# Nanobody replacements against a bacterial zinc-finger protein

The target is a bacterial transcription factor zinc-finger domain-containing protein, or possibly one domain of it: MMVWKKVEAGTLPTEAPVKLWAGNGRGEPCTACEQPILKSQAEYEPQYDGRAPIRLHVGCHGLWEAERRRRGYLPDD

The starting nanobody, numbered sequentially along its chain: QLQLVESGGGLVQAGGSMRLSCAASRNIYYYTVGWHRQAPGKQRELVAKIGLLGFEYADSVKGRFTISRDNTKNTVYLQMNSLKVEDTAVYYCAAKSSRTGELYWGQGTQVTVSS

The predicted pose of the binder on its target:
């Protein structure tokens, strides 16, 4: 799974983001699948202190959150 | 249990910008959070919401308003640009637990857009 590999490599973080933005895509590559996030598509942008923001399709964001949950990195309720 | 406090409202000229904040009394990671508004004589309507599995904007605000949240401050923001007189309303913060379905509301903040 591409998301799994990117988490393992550190390209996708395991920590909860500092900020989360959501809106329409701007043509930039998804950090997970590397395909552009089109203006007709939804985009999540998790943001962190000290690193470039990541950009994710809604589906890729869901897979990333699932992988974080599987690894025990989700915050407590 | 969960308290929501809105701030940032006020008077602004048409074409202007304003940012609303909603501070939550505890972690909102597992909540779908967002904003509704109610203009005089109208029903309360969804403006924008954001959750783990998706987000939504009302058609009337797409391209002008942006929802975001800051997890370190347990705060949700609504950035409102290109404001119109018809955006005048009381804006309410809302949070719905994705685990229990419980729904919480703030007390609202007035936004008035003058021409």
């Amino acid at each position: 799974m591409m998301v799994w590999k990117k988490v393992e490599a550190g390209t996708l973080p395991t920590e909860a983001p500092v900020k989360l933005w959501a809106g329409n895509g701007r043509g930039e590559p998804c950090t997970a699948c590397e395909q552009p996030i089109l203006k007709s598509q939804a985009e999540y942008e998790p943001q962190y202190d000290g690193r470039a923001p990541i950009r994710l399709h809604v589906g890729c964001h869901g897979l990333w959150e699932a992988e974080r949950r599987r690894r025990g990195y989700l915050p407590d309720d | 249990q969960l308290q929501l406090v809105e701030s940032g409202g006020g008077l602004v000229q048409a074409g202007g910008s304003m940012r609303l904040s909603c501070a939550a009394s505890r972690n909102i990671y597992y909540y779908t959070v967002g904003w509704h508004r109610q203009a005089p004589g109208k029903q309360r309507e969804l403006v924008a919401k954001i959750g783990l599995l998706g987000f939504e904007y009302a058609d009337s605000v797409k391209g002008r308003f942006t929802i975001s949240r800051d997890n370190t401050k347990n705060t949700v923001y609504l950035q409102m640009n290109s404001l119109k007189v018809e955006d005048t309303a009381v804006y309410y913060c809302a949070a719905k637990s994705s685990r229990t379905g419980e729904l919480y509301w703030g007390q609202g903040t007035q936004v008035t857009v003058s021409s």

All structures and binding effects described here are computed rather than measured.

## Tyr31Trp/Gly51Val/Gly54Lys

Does Tyr31Trp/Gly51Val/Gly54Lys reduce the binder's affinity for the target?

Yes, predicted affinity decreases. These replacements add bulk to the binder's CDR1 loop, and both bulk and positive charge to CDR2. Neither this design nor the starting one can be placed reliably on the target, so contacts cannot explain the drop. The starting nanobody remains the template, the best design so far, on which each new one is built.

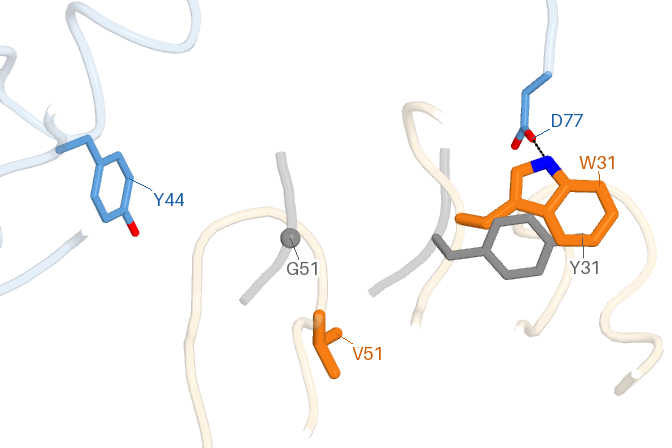
Tyr31Trp and Gly51Val with target Tyr44 and Asp77, showing old side chains in gray, new ones in orange and target residues in blue. In every panel, a dashed line is a polar contact in that particular model; the text counts only contacts that most of the models share.

## Arg26Thr

Will the target be bound less tightly after Arg26Thr?

No, it is predicted to be bound about equally tightly. A long, positive side chain in CDR1 becomes short and neutral. The binding geometry is uncertain with either residue, and the template keeps its arginine.

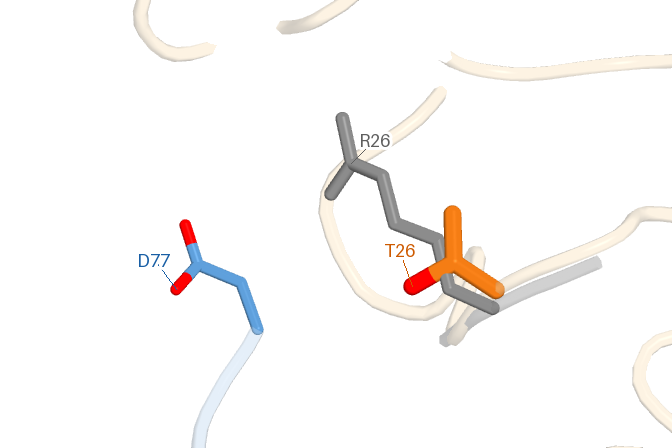
Arg26Thr, shown with target Asp77.

## Gly54Gln

Where does the Gly54Gln design land relative to the template?

About on par in predicted binding. Glutamine adds a polar side chain to CDR2 and allows less backbone freedom than glycine, but the binder still has no well-defined position on the target. Its Gly54 stays.

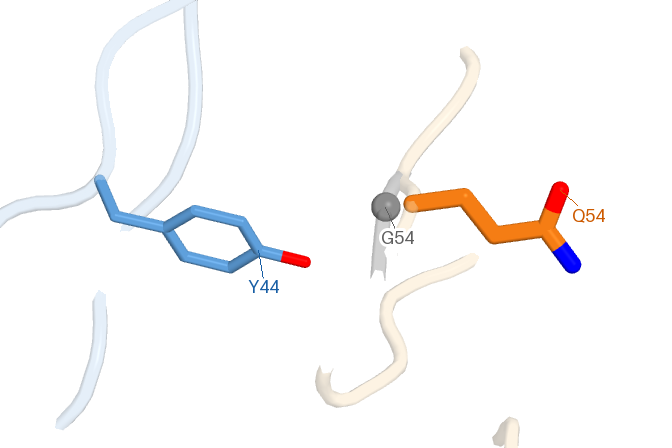
Gly54Gln, shown with target Tyr44.

## Leu52Ile/Leu53Tyr/Lys96Arg

Does Leu52Ile/Leu53Tyr/Lys96Arg reduce affinity for the target?

No, computed affinity increases, and this design becomes the template. The binder now settles into a defined position. In CDR2, the backbone of Ile52 hydrogen-bonds to target His61, while Tyr53 hydrogen-bonds to target Arg69, something a leucine side chain cannot do. Both partners lie in a helical part of the target.

Arg96, in CDR3, makes no lasting contact. That points toward the CDR2 replacements as the source of the gain, although changes made together cannot be credited separately.

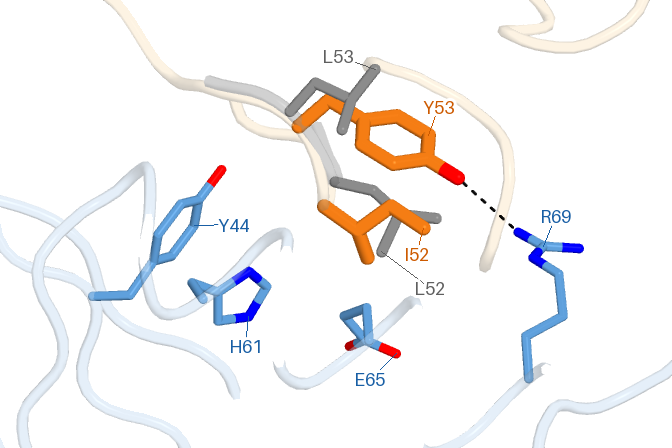
Leu52Ile and Leu53Tyr with target Tyr44, His61, Glu65 and Arg69.

## Tyr29Phe

Will the target be held less tightly after Tyr29Phe?

Yes, less tightly, according to the prediction. In CDR1, Tyr29 hydrogen-bonds to target Glu65 and Arg68 and rests against target Leu74 and Pro75. Phenylalanine still lies against target Glu65, Leu74 and Pro75, but without the hydroxyl it loses the hydrogen bonds. These apparently matter more than a new contact between binder Ile50 and target Tyr44. The template keeps Tyr29.

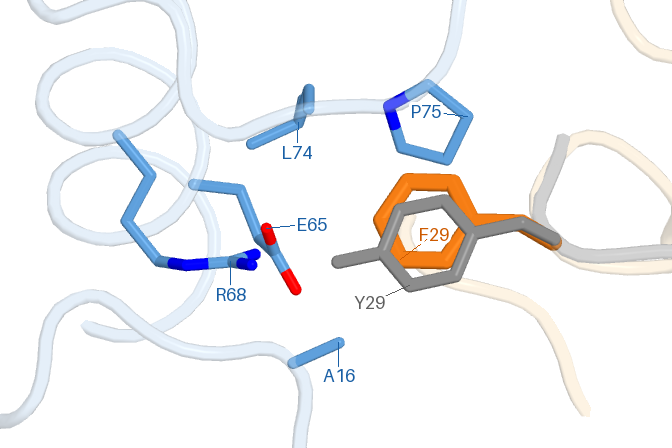
Tyr29Phe with target Glu65, Arg68, Leu74 and Pro75.

## Tyr29Arg/Gly54Met/Phe55His

Where does Tyr29Arg/Gly54Met/Phe55His land relative to the template?

Far below it in predicted binding, and the design is set aside. In the template, CDR2's Phe55 nestles among target Ala22, Gly23, Ala42, Glu43, Tyr44 and Val58, and the backbone of binder Gly54 hydrogen-bonds to target Tyr44. With both replaced and the binder's Tyr29 gone too, no reliable complex emerges. A more polar ring, a stiffer backbone or the missing tyrosine could each contribute.

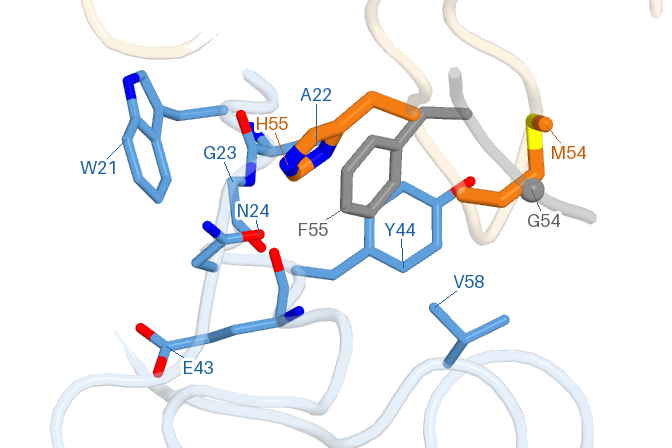
Phe55His and Gly54Met laid onto the template's pose, with target Ala22, Gly23, Tyr44 and Val58.

## Tyr30Arg/Gly51Ser/Tyr53Gly

Does Tyr30Arg/Gly51Ser/Tyr53Gly lower the binder's affinity?

Yes, predicted affinity falls sharply, so the template stands. There, CDR1's Tyr30 touches target Leu74 and Asp77 and hydrogen-bonds to the backbone of target Pro75. In CDR2, the Gly51 backbone hydrogen-bonds to target Tyr44, and Tyr53 to target Arg69. Altering both loops leaves the binder's placement uncertain, and the loss cannot be assigned to one replacement.

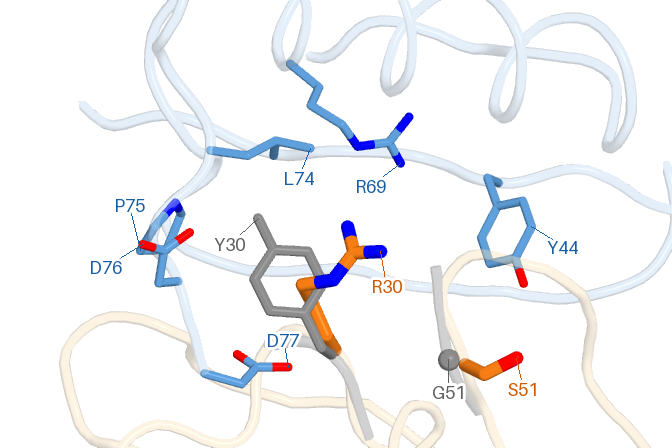
Tyr30Arg and Gly51Ser with target Tyr44, Arg69, Leu74, Pro75 and Asp77.

## Glu102Asp

Will the target be bound less tightly after Glu102Asp?

No, modelled binding is about equally tight. This CDR3 side chain shortens but keeps its negative charge, and neither version engages the target consistently, which fits the lack of effect. The template retains Glu102.

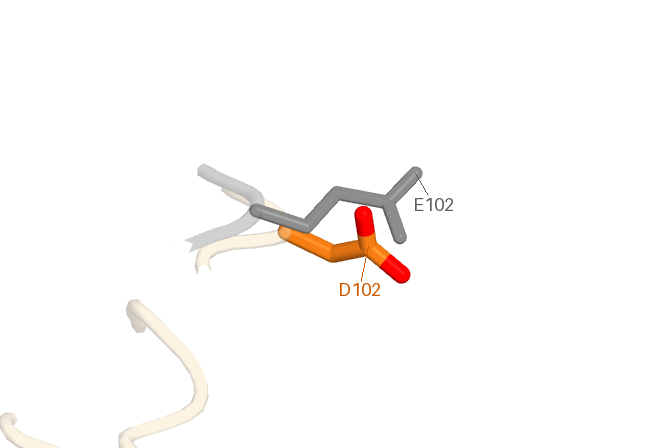
Glu102Asp, with no target residue close enough to draw.

## Tyr31Asp

Where does the Tyr31Asp design stand against the template?

Above it in predicted binding, so Asp31 is carried forward. In CDR1, Tyr31 only grazes target Asp77, and the aspartate that replaces it has no steady partner. The contacts do not explain the gain, though shedding a bulky, little-used ring may help the loop settle.

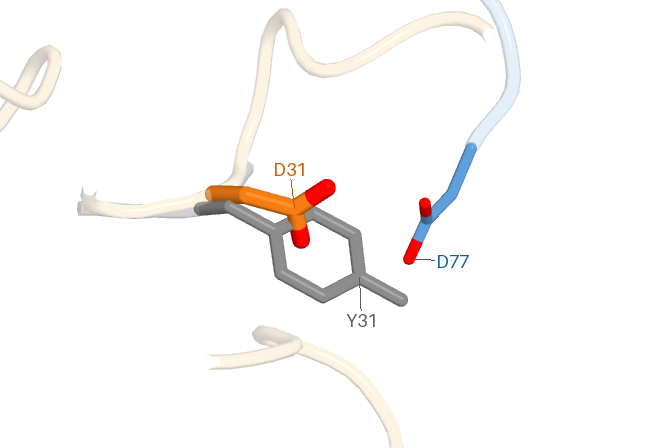
Tyr31Asp, shown with target Asp77.

## Tyr30Leu

Does Tyr30Leu reduce the binder's affinity for the target?

No, predicted affinity rises greatly, and Leu30 joins the template. This CDR1 leucine keeps the tyrosine's packing against target Leu74 and Pro75, while giving up the contact with target Asp77 and the hydrogen bond to the Pro75 backbone.

New packing appears elsewhere: binder Tyr29 meets target Pro17, binder Ile50 meets target Tyr44, and binder Ile52 meets target His61. A smaller, nonpolar side chain plausibly suits this hydrophobic patch and lets both loops sit more snugly.

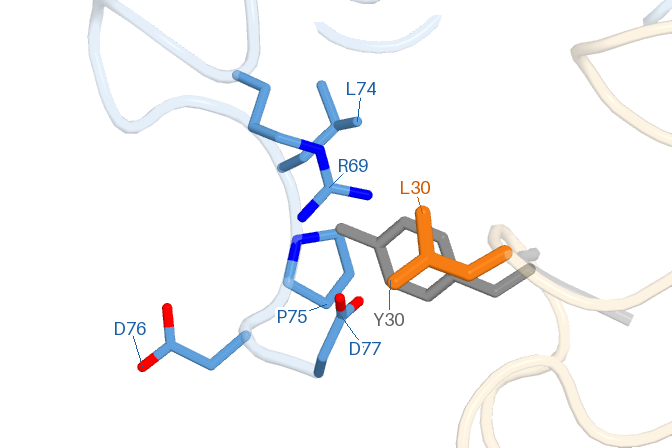
Tyr30Leu with target Leu74, Pro75 and Asp77.

## Leu30His

Will the target be held less tightly after Leu30His?

Yes, the computed hold is weaker, and the template keeps Leu30. Histidine hydrogen-bonds to target Arg69 and the backbone of target Pro75, and touches target Leu74 and Asp77. Binder Ser98 also gains a hydrogen bond to that aspartate.

However, the leucine's packing against target Pro75 is lost, binder Tyr29 leaves target Pro17, and binder Asp31 comes near the like charge of target Asp77. The added hydrogen bonds, which must compete with water, apparently do not repay these costs.

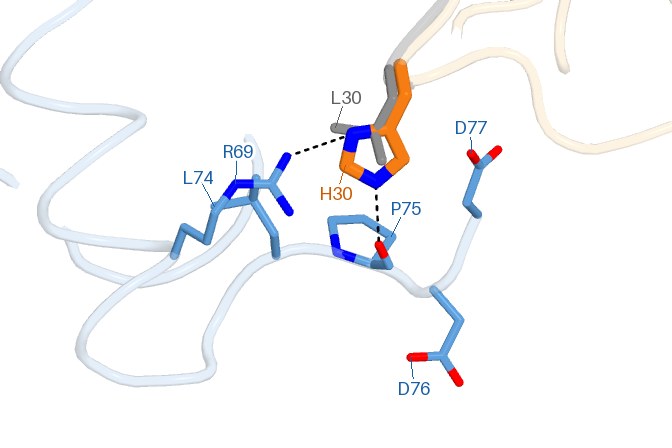
Leu30His with target Arg69, Leu74, Pro75 and Asp77.

## Ile52Asn

Where does Ile52Asn land relative to the template?

Far below it in predicted binding, so the isoleucine stays. Asparagine preserves this CDR2 position's backbone hydrogen bond to target His61 and its packing against target His61 and Glu65, and binder Tyr53 even gains contact with that glutamate. Contacts alone do not explain the loss. One possibility is that a polar amide is costly to pull out of water into a space that suits a hydrocarbon.

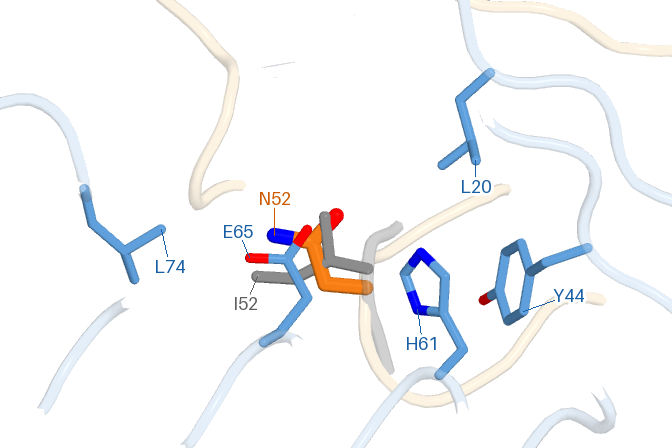
Ile52Asn with target Leu20, Tyr44, His61, Glu65 and Leu74.

## Ile52Thr

Does Ile52Thr lower affinity for the target?

Yes, computed affinity drops steeply, and the template is unchanged. Threonine branches like isoleucine but is smaller and polar. It keeps the backbone hydrogen bond to target His61 and still touches target Glu65, but no longer packs against the histidine. Binder Leu30 also loses target Leu74, and binder Phe55 loses target Val58, suggesting that the isoleucine's nonpolar bulk helps seat both loops.

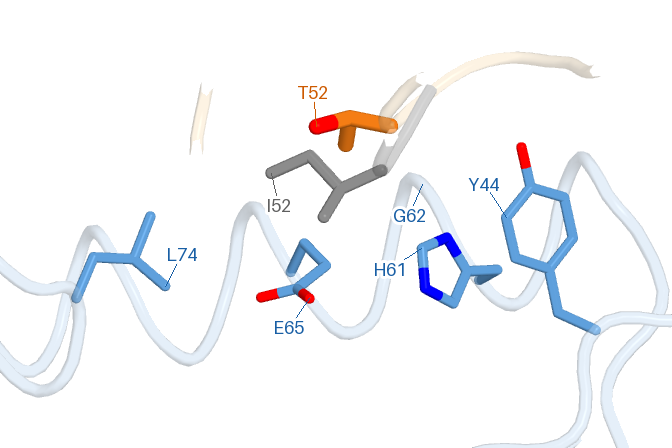
Ile52Thr with target Tyr44, His61, Glu65 and Leu74.

## Ile52Val/Tyr53Asp/Phe55Leu

Will the target be bound less tightly after Ile52Val/Tyr53Asp/Phe55Leu?

Yes, far less tightly in the prediction, and none of these CDR2 replacements is kept. Valine shortens the side chain facing target His61 and Glu65, aspartate puts a charge where a ring rests on target Gly62, and leucine removes the aromatic ring beside target Tyr44. The binder no longer has a dependable position, perhaps through lost packing, but the individual effects cannot be separated.

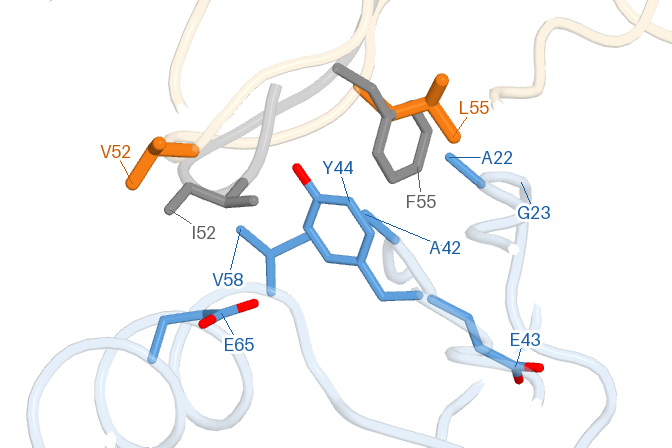
Phe55Leu and Ile52Val laid onto the template's pose, with target Ala22, Tyr44, Val58 and Glu65.

## Tyr29Leu

Where does the Tyr29Leu design stand against the template?

Far below it in modelled binding, so the tyrosine stays. In CDR1, Tyr29 fits against target Ala16, Pro17, Glu65 and Pro75 and hydrogen-bonds to target Glu65 and Arg68. Leucine offers neither a flat ring nor a hydroxyl, and the arrangement of the complex becomes uncertain. Hydrophobicity alone seems insufficient here.

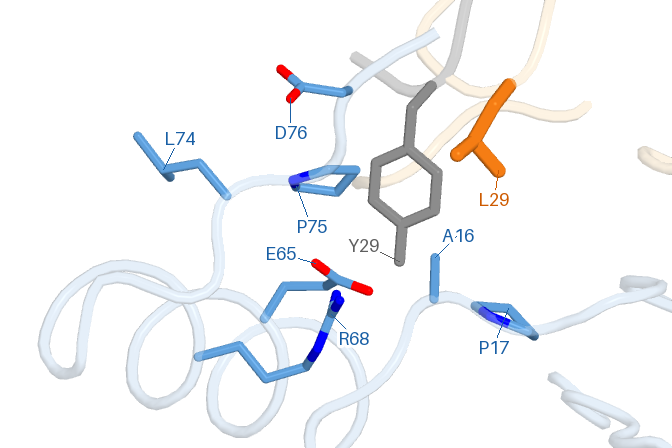
Tyr29Leu with target Ala16, Pro17, Glu65, Arg68 and Pro75.

## Tyr29Ile

Does Tyr29Ile reduce the binder's affinity?

Yes, predicted affinity decreases greatly, and the template again keeps Tyr29. An isoleucine side chain cannot hydrogen-bond to target Glu65 or Arg68 either, and no convincing placement emerges. Since phenylalanine preserves a defined complex on an earlier template, the ring probably helps position the binder, with the hydroxyl adding to its hold.

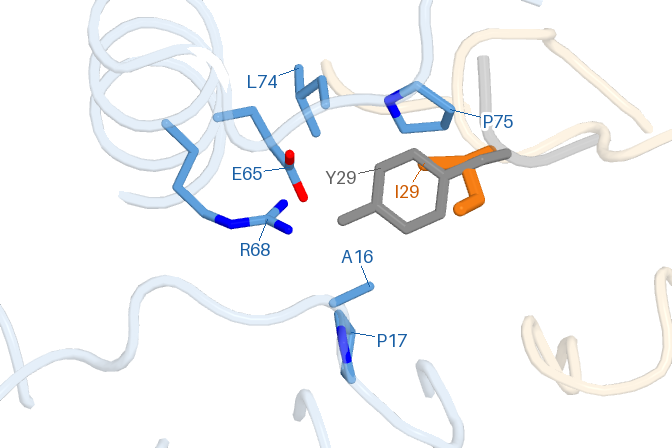
Tyr29Ile with target Ala16, Pro17, Glu65, Arg68 and Pro75.

## Leu103Asp

Will the target be held less tightly after Leu103Asp?

No, it is expected to be held about equally tightly. Trading a hydrophobic side chain for a charged one is a large chemical change, but this CDR3 position makes no persistent target contact with either. The template retains Leu103.

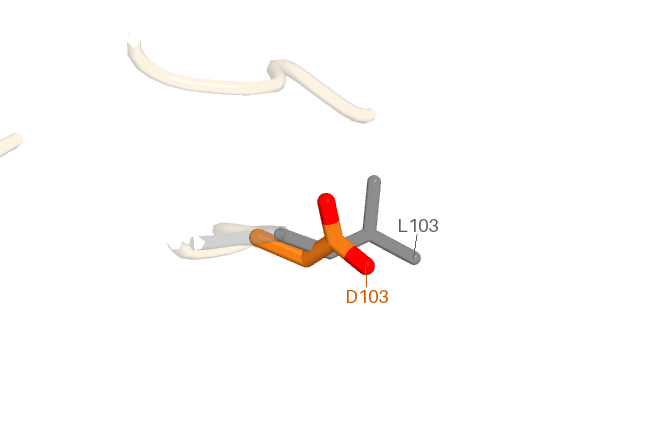
Leu103Asp, with no target residue near enough to show.

## Phe55Tyr

Where does Phe55Tyr land relative to the template?

Far below it in predicted binding, so the phenylalanine stays. The CDR2 ring still lies against target Ala22, Gly23, Ala42 and Tyr44, and tyrosine adds a hydrogen bond to that glycine's backbone. Yet contact with target Glu43 and Val58 disappears. Making room for the hydroxyl probably shifts the ring out of its best fit in this largely nonpolar site.

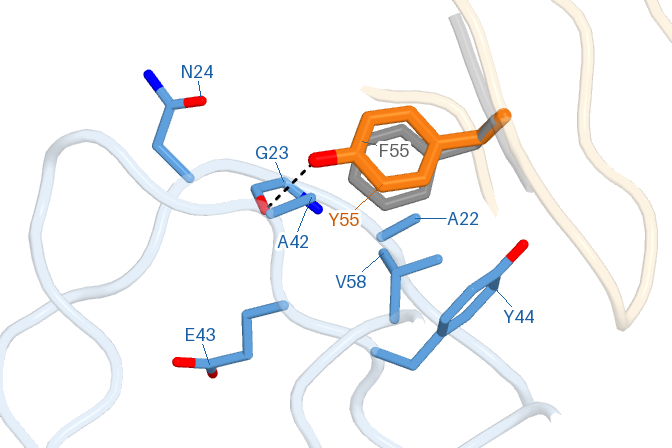
Phe55Tyr with target Ala22, Gly23, Glu43, Tyr44 and Val58.

## Leu30Arg

Does Leu30Arg reduce affinity for the target?

Yes, computed affinity decreases, and CDR1 keeps Leu30. Arginine still touches target Leu74, forms a salt bridge with target Asp77 and hydrogen-bonds to the backbone of target Pro75. However, it loses the packing against that proline and brings positive charge near target Arg69. As with tyrosine and histidine, polar contacts here seem to be worth less than leucine's nonpolar fit.

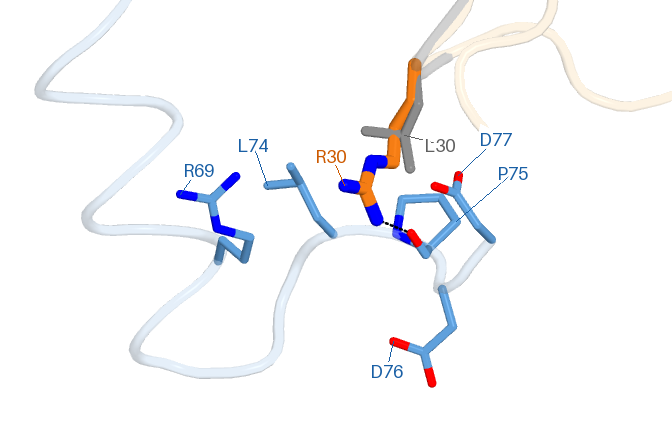
Leu30Arg with target Arg69, Leu74, Pro75 and Asp77.

## Tyr30Leu/Tyr31Asp/Leu52Ile/Leu53Tyr/Lys96Arg

The best design overall carries these replacements and is predicted to bind far better than the starting nanobody, with a confidently modelled interface: QLQLVESGGGLVQAGGSMRLSCAASRNIYLDTVGWHRQAPGKQRELVAKIGIYGFEYADSVKGRFTISRDNTKNTVYLQMNSLKVEDTAVYYCAARSSRTGELYWGQGTQVTVSS

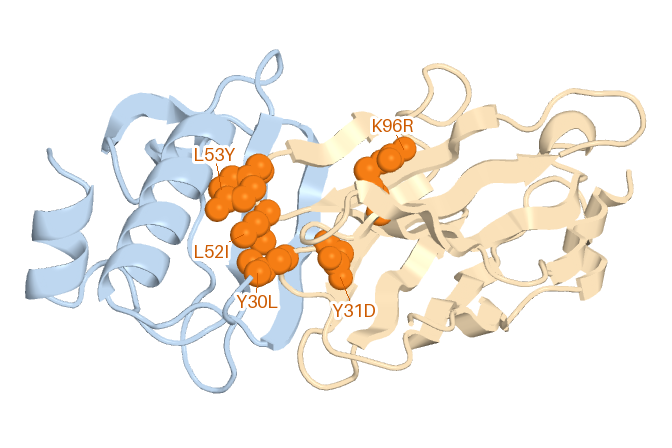
The whole final complex, with the target in pale blue, the binder in pale orange and side chains that differ from the start as orange spheres.

What does this target want from a binder?

In CDR1, the predictions favor tyrosine at 29, whose ring packs against the target while its hydroxyl reaches target Glu65 and Arg68. At 30 they favor nonpolar leucine against target Leu74 and Pro75. Aspartate outperforms tyrosine at 31, for reasons the contacts leave open.

In CDR2, they favor isoleucine at 52 against target His61 and Glu65, and phenylalanine at 55 among target Ala22, Tyr44 and Val58. The binder's Ile50 and Tyr53 add packing, and its Gly51 and Gly54 make backbone hydrogen bonds to target Tyr44, although no single replacement shows that these residues are required.

The binder's framework also contributes, untested by replacement: its Thr66, Arg69, Asp70, Asn71 and Thr72 lie along the target from Pro17 to Trp21, partly through backbone pairing. CDR3 seems peripheral, with Arg99 touching target Asp77 and positions 102 and 103 tolerating aspartate.

The predictions argue against removing the ring or hydroxyl at binder position 29, putting polar side chains at 30 or 52, and adding a hydroxyl at 55. At 30 and 55 especially, they favor a close nonpolar fit over extra hydrogen bonds.